Swapping side chains in a minibinder against PEA-15

We start with a helical minibinder of 91 residues, modelled with its fourth helix lying against astrocytic phosphoprotein PEA-15 from Pongo abelii. Every structure and binding effect here comes from computation and would have to be confirmed at the bench.

Here is the target: MAEYGTLLQDLTNNITLEDLEQLKSACKEDIPSEKSEEITTGSAWFSFLESHNKLDKDNLSYIEHIFEISRRPDLLTMVVDYRTRVLKISEEDELDTKLTRIPSAKKYKDIIRQPSEEEIIKLAPPPKKA

And here is the starting binder: SSLRERIRRLIEKFRRKGYNLSDEDFEDYLAYAEEVMRNPERRNALAREYWEKYFEPKYAGYSEEERRMELRIFVTMRREIDRIVDEQLAQ

Predicted structure:
């Protein structure tokens, strides 16, 4: 419980005003324009996401995705650390599951498993969650 | 054991799991670890700098899904390296 509050404070401390504008842009389809102008801090952004069921202490997948597509490994690391330590969901185990079909993304195009139709559908729409 | 040896063992562990980590990746992760050792308070900024400067450019020809997977691999490796660095600093 306190760890979740500490996470949000640490994230806020690492989100500049410029960062926040980029993050809000990445989720603009989920934020009405009027509300976007009122969100001027990371804390306000997290409060907005909480009030819209996009974020809580047990569900951080939305902000993980936003930090991923915004290319913020520093912020993403903080969320993964919380998820691993507090929620017991290992990132390494998730990566291993995705790689059971052989090699890392660097060799992906050399040894690509033929995806199923369901996997093809998931690969077609951008942007995607990791 | 030395920092270099510990990072090498980490790379070998992930190579055995099927991750395609090159010798260049090893040297880049080692350089990150060495800089965090010197400036542990800057580790979040360093992670962002190393991703942007040394890792992300390697994936310019990748699909978006592949680039997102590489970012996830970097985060996983960084967390392991941060643990190694913390242990070394505690010695």
């Amino acid at each position: 419980m306190a760890e979740y509050g500490t996470l949000l404070q640490d994230l806020t401390n690492n989100i500049t005003l410029e960062d926040l504008e980029q993050l809000k842009s990445a989720c603009k389809e989920d934020i009405p324009s009027e509300k976007s102008e009122e969100i001027t801090t990371g804390s306000a952004w997290f409060s907005f996401l909480e009030s819209h069921n996009k974020l809580d202490k047990d569900n951080l997948s939305y902000i993980e995705h936003i930090f991923e597509i915004s290319r913020r490994p520093d912020l993403l690391t903080m969320v993964v650390d919380y998820r691993t330590r507090v929620l017991k969901i290992s990132e390494e185990d998730e990566l291993d599951t995705k790689l059971t079909r052989i090699p890392s993304a660097k060799k992906y195009k050399d040894i690509i498993r033929q995806p199923s139709e369901e996997e093809i559908i998931k690969l077609a729409p951008p942007p995607k969650k990791a | 054991s030395s920092l270099r040896e510990r990072i090498r063992r980490l790379i070998e562990k992930f190579r055995r799991k099927g991750y395609n980590l090159s010798d260049e990746d090893f040297e880049d992760y080692l350089a990150y670890a060495e800089e965090v050792m010197r400036n542990p308070e800057r580790r979040n900024a360093l992670a962002r700098e190393y991703w942007e400067k040394y890792f992300e450019p390697k994936y310019a020809g990748y699909s978006e899904e592949e680039r997102r997977m590489e970012l996830r691999i970097f985060v996983t490796m960084r967390r392991e390296i941060d643990r190694i660095v913390d242990e070394q600093l505690a010695q």

Along helix 4, the binder's L71 and V75 cover a nonpolar patch at target P73 and L76, while its R68, R72 and R79 reach for surrounding acidic side chains. Helix 3 supports one edge, and helix 1 and the following loop meet the target from E92 to L99. Each round makes swaps in the current lead, the best design so far.

Round one combines R68Q and R72Y. Both arginines form salt bridges with target E68, and binder R72 also pairs with target E64 and E91. The predicted consequence is that binding worsens. The binder shifts, its Q68 only grazes the target, and its Y72 hydrogen-bonds to target E94 and Y108. Those bonds may not repay the lost charge pairs, though I can't blame either swap alone.

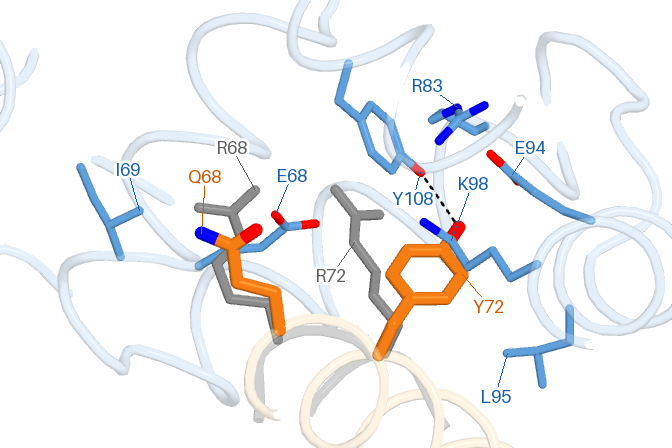
R72Y and R68Q near target E68, E94 and Y108, with old side chains gray, new ones orange and target residues blue. Dashes in these pictures mark polar contacts in a single prediction; the text follows the consensus of the predictions, so the two can differ.

Round two tries R48K and Y62W. Binder R48, in helix 3, pairs with target D19 and rests against target R72 and D74; the binder's loop residue Y62 touches target A105 and K106. In the modelled complex, this change sharply reduces affinity. The lysine keeps its other neighbors but loses D19, perhaps for lack of reach, and the tryptophan finds no lasting partner. Either loss could matter.

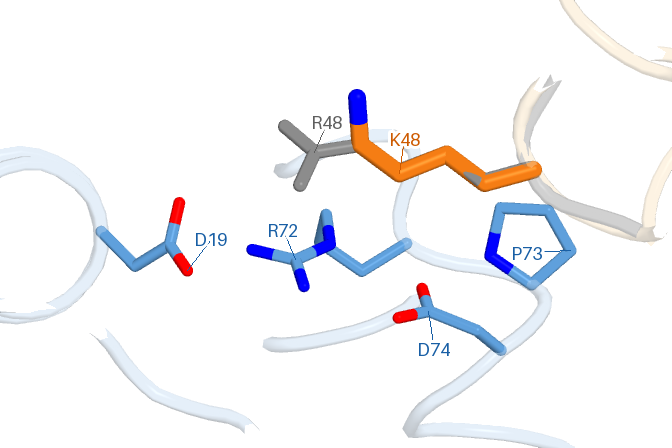
R48K beside target D19, R72 and D74.

Round three puts I73L, V75W and R79Q into helix 4. The isoleucine touches target L95, the valine sits among target P73, L76, T77 and V80, and the arginine pairs with target D81. This variant is predicted to perform far worse than the current lead. It can't be placed reliably, so we have no new contacts to read. One possibility is that tryptophan overfills the valine's space.

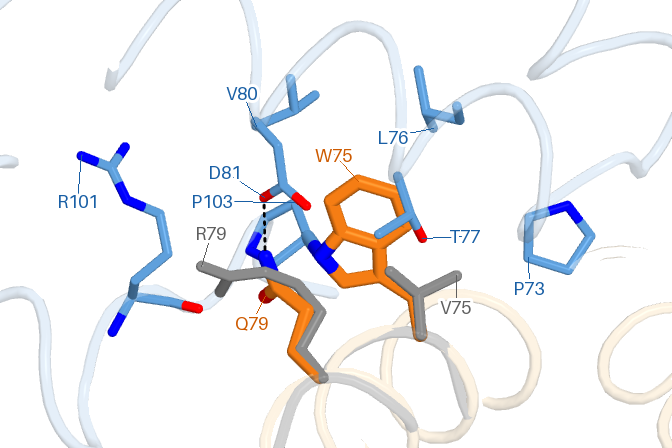
V75W and R79Q near target P73, T77 and D81, with the old binder laid onto the new pose.

Round four, K58E, reverses the charge of a helix 3 residue that has no regular target partner. The mutant is expected to bind much as the current lead does. The glutamate forms a salt bridge with target K109, but such pairs often gain little in water, which may be why we see no benefit.

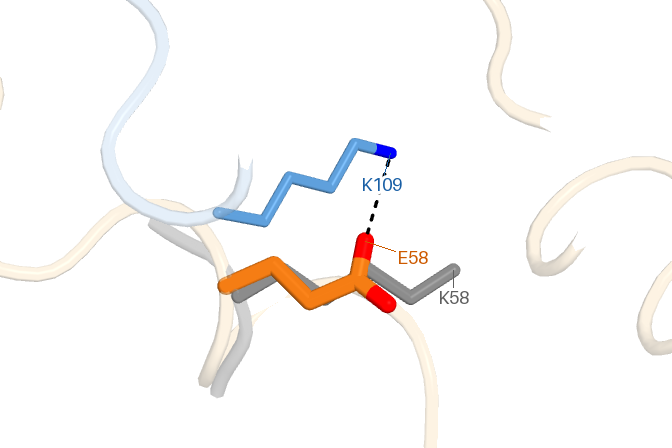
K58E and target K109, with the old binder laid onto the new pose.

Round five is T76I, at a helix 4 threonine resting on target L95. The way I read the prediction, it's a non-event for binding. Isoleucine keeps that contact and adds target E91, but the binder moves, and its R48 lets go of target D19. Gains and losses may cancel. The starting design still leads.

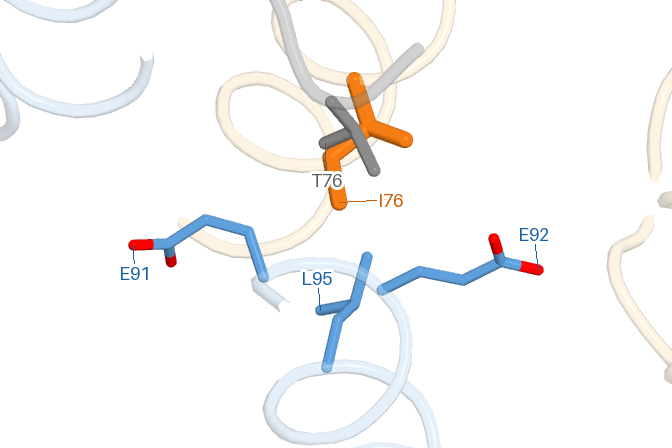
T76I beside target E91, E92 and L95.

Round six brings F14R, Y19W and R72W. The phenylalanine, in helix 1, touches target E92. The loop tyrosine lies on target L95 and L99 and hydrogen-bonds to D96, and the arginine pairs with target E64, E68 and E91. For these swaps together, computed binding improves, and all three carry forward.

As the binder resettles, its R14 has no stable contact and its W19 leans on target L99. Binder W72 spreads across target E64, E68, L76 and V80, with a hydrogen bond to E68. An indole may suit this mixed surface, covering nonpolar atoms while donating a hydrogen bond, and it removes a positive charge near target R83. Still, this round isolates none of the swaps.

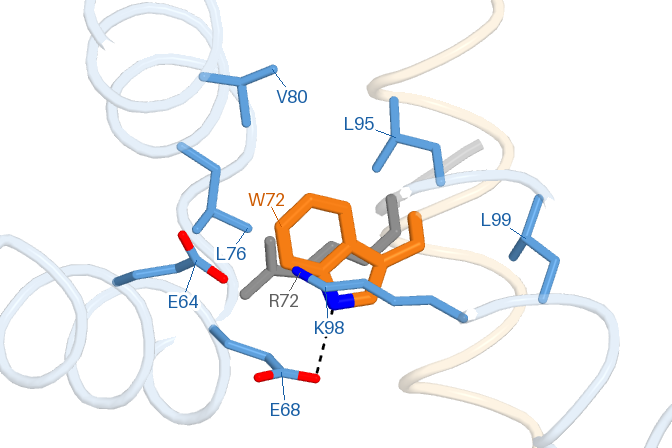
R72W among target E64, E68, L76, V80 and L95.

Round seven is I7L, at a helix 1 position off the interface. In the complex, this is predicted to be an affinity-neutral change. Contacts move elsewhere, but leucine also stays clear of the target, presumably doing the same nonpolar job as isoleucine. We keep I7.

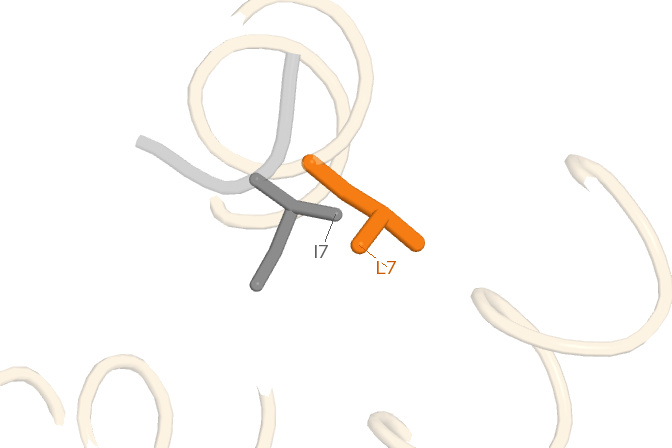
I7L, with no target residue near enough to draw.

Round eight, F74V, shrinks a helix 4 residue that lies against target P73. The variant performs on par with the current lead in the prediction. Valine loses that contact, which suggests the ring is dispensable, although rearrangements elsewhere may compensate. F74 stays.

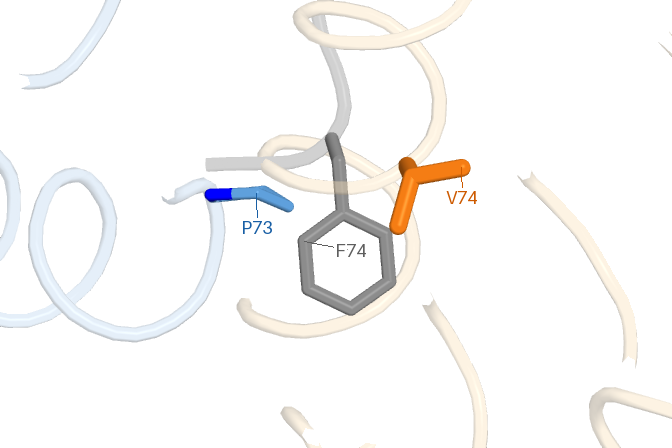
F74V beside target P73.

Round nine makes R14Y in helix 1, where the arginine has no consistent target contact. This mutant is expected to bind more avidly, and it becomes the current lead. The pose changes, yet tyrosine has no consistent contact either, so the contacts don't explain the gain.

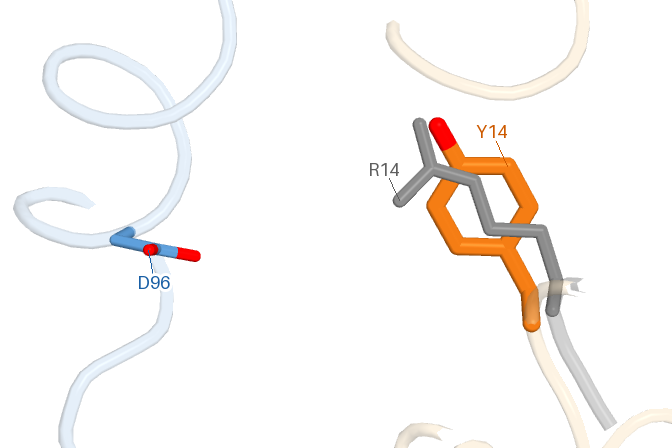
R14Y near target D96.

Round ten combines W19Y, N20D and W72R. In the binder's loop, W19 touches target L99 and N20 touches target K109, while binder W72 now stretches as far as target L95 and K98. As I see it, this is a predicted loss for binding. Tyrosine regains its hydrogen bond to target D96 and arginine its salt bridges, but the aspartate disengages, and binder R79 and R83 lose their pairing with target E91. The restored arginine may compete for that glutamate, and it sits near the target's positive R83 and K98. The loop swaps could also be responsible.

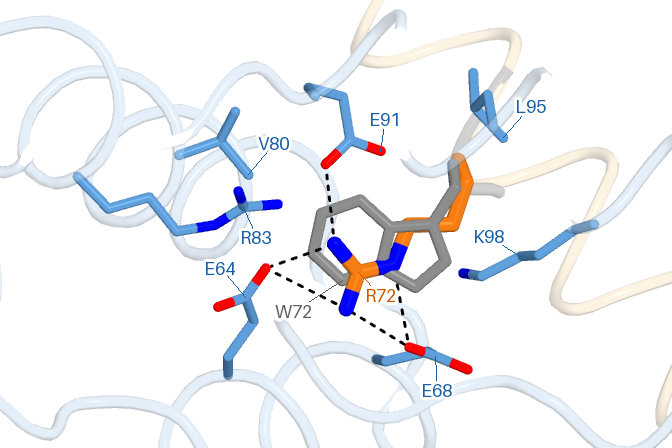
W72R among target E64, E68, R83, E91 and K98.

Round eleven makes Y14R and K17R, at helix 1 positions that currently hold no firm target contact. The computed consequence is that binding worsens. Binder R14 brushes target L95, and binder R17 forms a salt bridge with target D96. Since round nine favored tyrosine over arginine in isolation, undoing that swap is my likelier suspect.

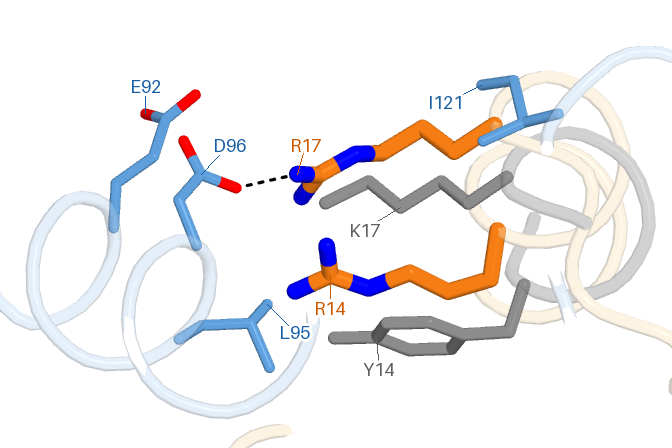
K17R and Y14R near target E92, L95 and D96.

Round twelve tries G18F, W19Y and V75F. The loop glycine has no regular partner, the tryptophan touches target L99, and the valine sits on target P73 and L76. For the modelled complex, this is a strongly affinity-reducing change, and no trustworthy arrangement emerges. As in round three, an aromatic ring replaces binder V75, so crowding is plausible, but losing a flexible glycine could hurt too.

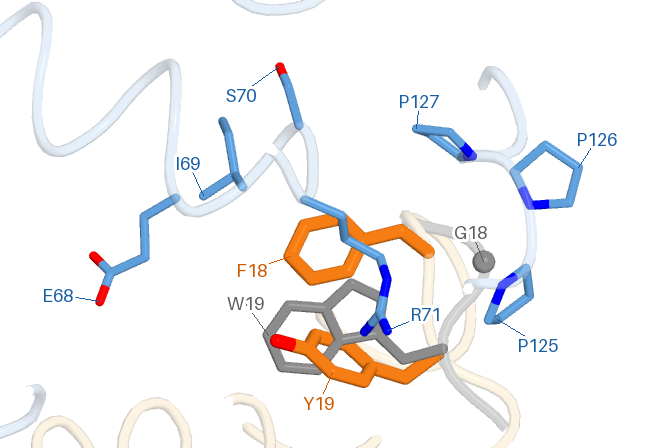
G18F and W19Y near target E68, R71 and P126, with the old binder laid onto the new pose.

Round thirteen makes W19V alone, trimming the loop residue that rests on target L99. Its predicted performance is level with the current lead. Valine leaves that leucine and only skims target Y108, while binder K17 picks up target D96. The large ring therefore seems optional, though we retain it.

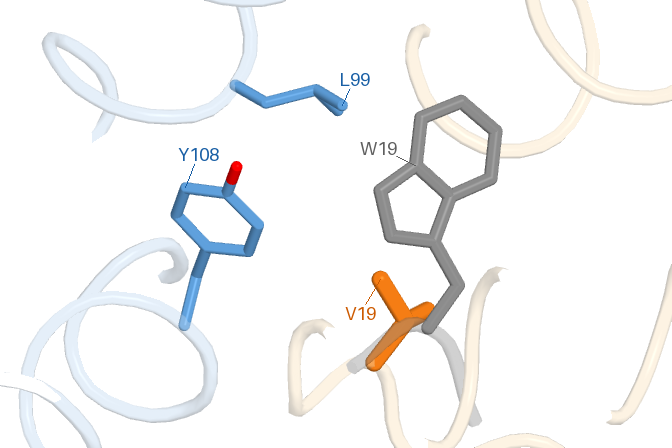
W19V with target L99 and Y108.

Round fourteen combines K58R, R78L and R79V. The lysine has no settled contact, and binder R78 touches target T77. Binder R79 lies over target T77 and V80, pairs with D81 and E91, and hydrogen-bonds to T84. By the prediction, this mutant should bind about as well as the current lead, which stays. Binder R58 remains unengaged, L78 grazes target T77, and V79 still covers target T77 and V80. Perhaps that packing matters more than the salt bridges, or new contacts with target T100 make up the difference.

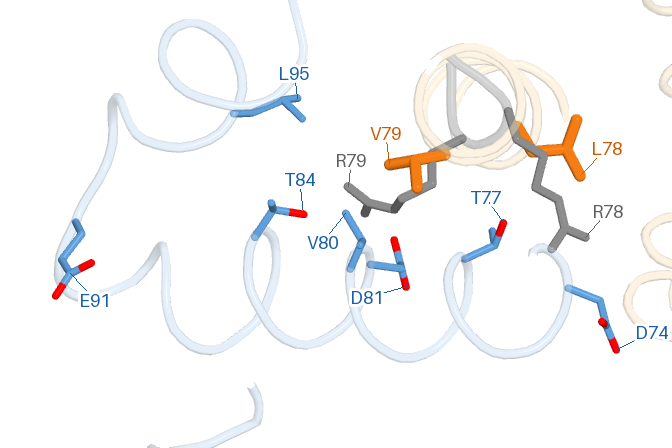
R79V and R78L near target T77, V80, D81 and E91.

Round fifteen pairs K17R with I73K. The helix 1 lysine has no lasting contact, and the helix 4 isoleucine only just reaches target L99. I read this as a predicted gain for binding, and both swaps enter the current lead. In the adjusted pose, binder R17 brushes target E92 and binder K73 settles against target L99. Lysine's long carbon chain can pack against leucine while its charge stays in water, which may help, but the swaps share the credit.

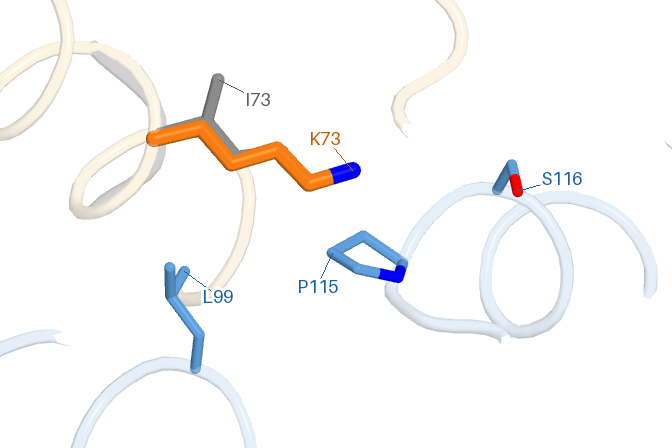
I73K near target L99, P115 and S116, with the old binder laid onto the new pose.

Round sixteen makes L71F, W72R and R78L in helix 4. The leucine touches target E68, R71, P73 and L76, the tryptophan spans its mixed patch out to target L99, and the arginine rests on target T77. With these swaps, predicted binding holds, and the lead is unchanged. Binder F71 keeps the same neighbors, and L78 makes only glancing contact. Binder R72 pairs with target E64 and E91 while lying along L76 and L95. So arginine can apparently serve here in the right company, which tempers our reading of round ten.

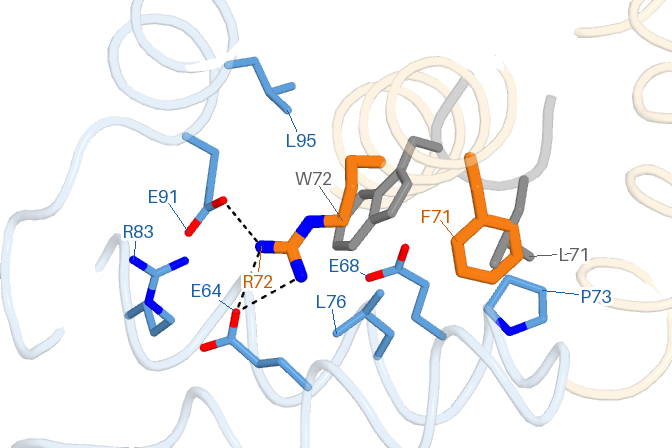
W72R and L71F among target E64, P73, L76 and E91.

Round seventeen is K73I, reverting the lysine that lies on target L99. In the complex, this is computed to be affinity-neutral, so lysine stays. Isoleucine now touches target L99 and P103. The charge thus seems unnecessary, and binder R17 may have contributed to the earlier gain, though its faint contact doesn't tell us how.

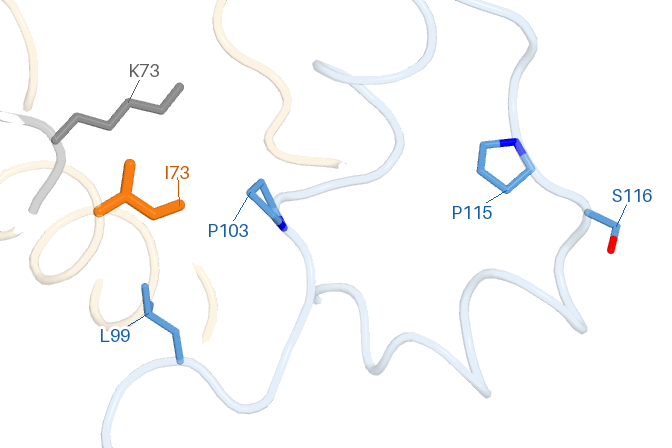
K73I beside target L99 and P103.

The best design overall is the one from round fifteen, carrying F14Y, K17R, Y19W, R72W and I73K. It is predicted to bind far better than the start, with a confidently modelled interface.

Here is its sequence: SSLRERIRRLIEKYRRRGWNLSDEDFEDYLAYAEEVMRNPERRNALAREYWEKYFEPKYAGYSEEERRMELWKFVTMRREIDRIVDEQLAQ

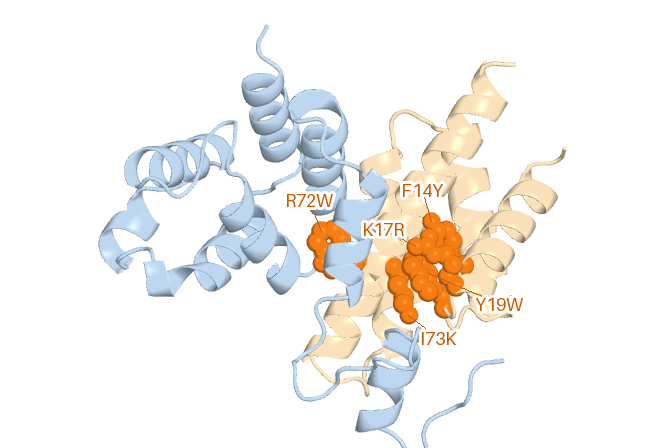
The whole final complex, with the target pale blue, the binder pale orange and side chains that differ from the start as orange spheres.

So what does this target want? The predictions favor a helix with nonpolar side chains at binder positions 71 and 75, covering target P73 and L76, with a compact valine at 75. At binder position 72 they lean toward tryptophan, which combines broad packing with a hydrogen bond to target E68, although arginine works in some combinations. Binder position 73 accepts either lysine or isoleucine against target L99.

Around that center, the favored design keeps binder R48 and R68 paired with target D19 and E68, and has tyrosine rather than arginine at binder position 14. Binder positions 19, 74, 78 and 79 tolerate smaller side chains. The predictions discourage combinations that put a bulky ring at 75 or give up the arginines at 48 or 68, and they offer little reason to expect that an extra salt bridge at the rim will strengthen binding by itself.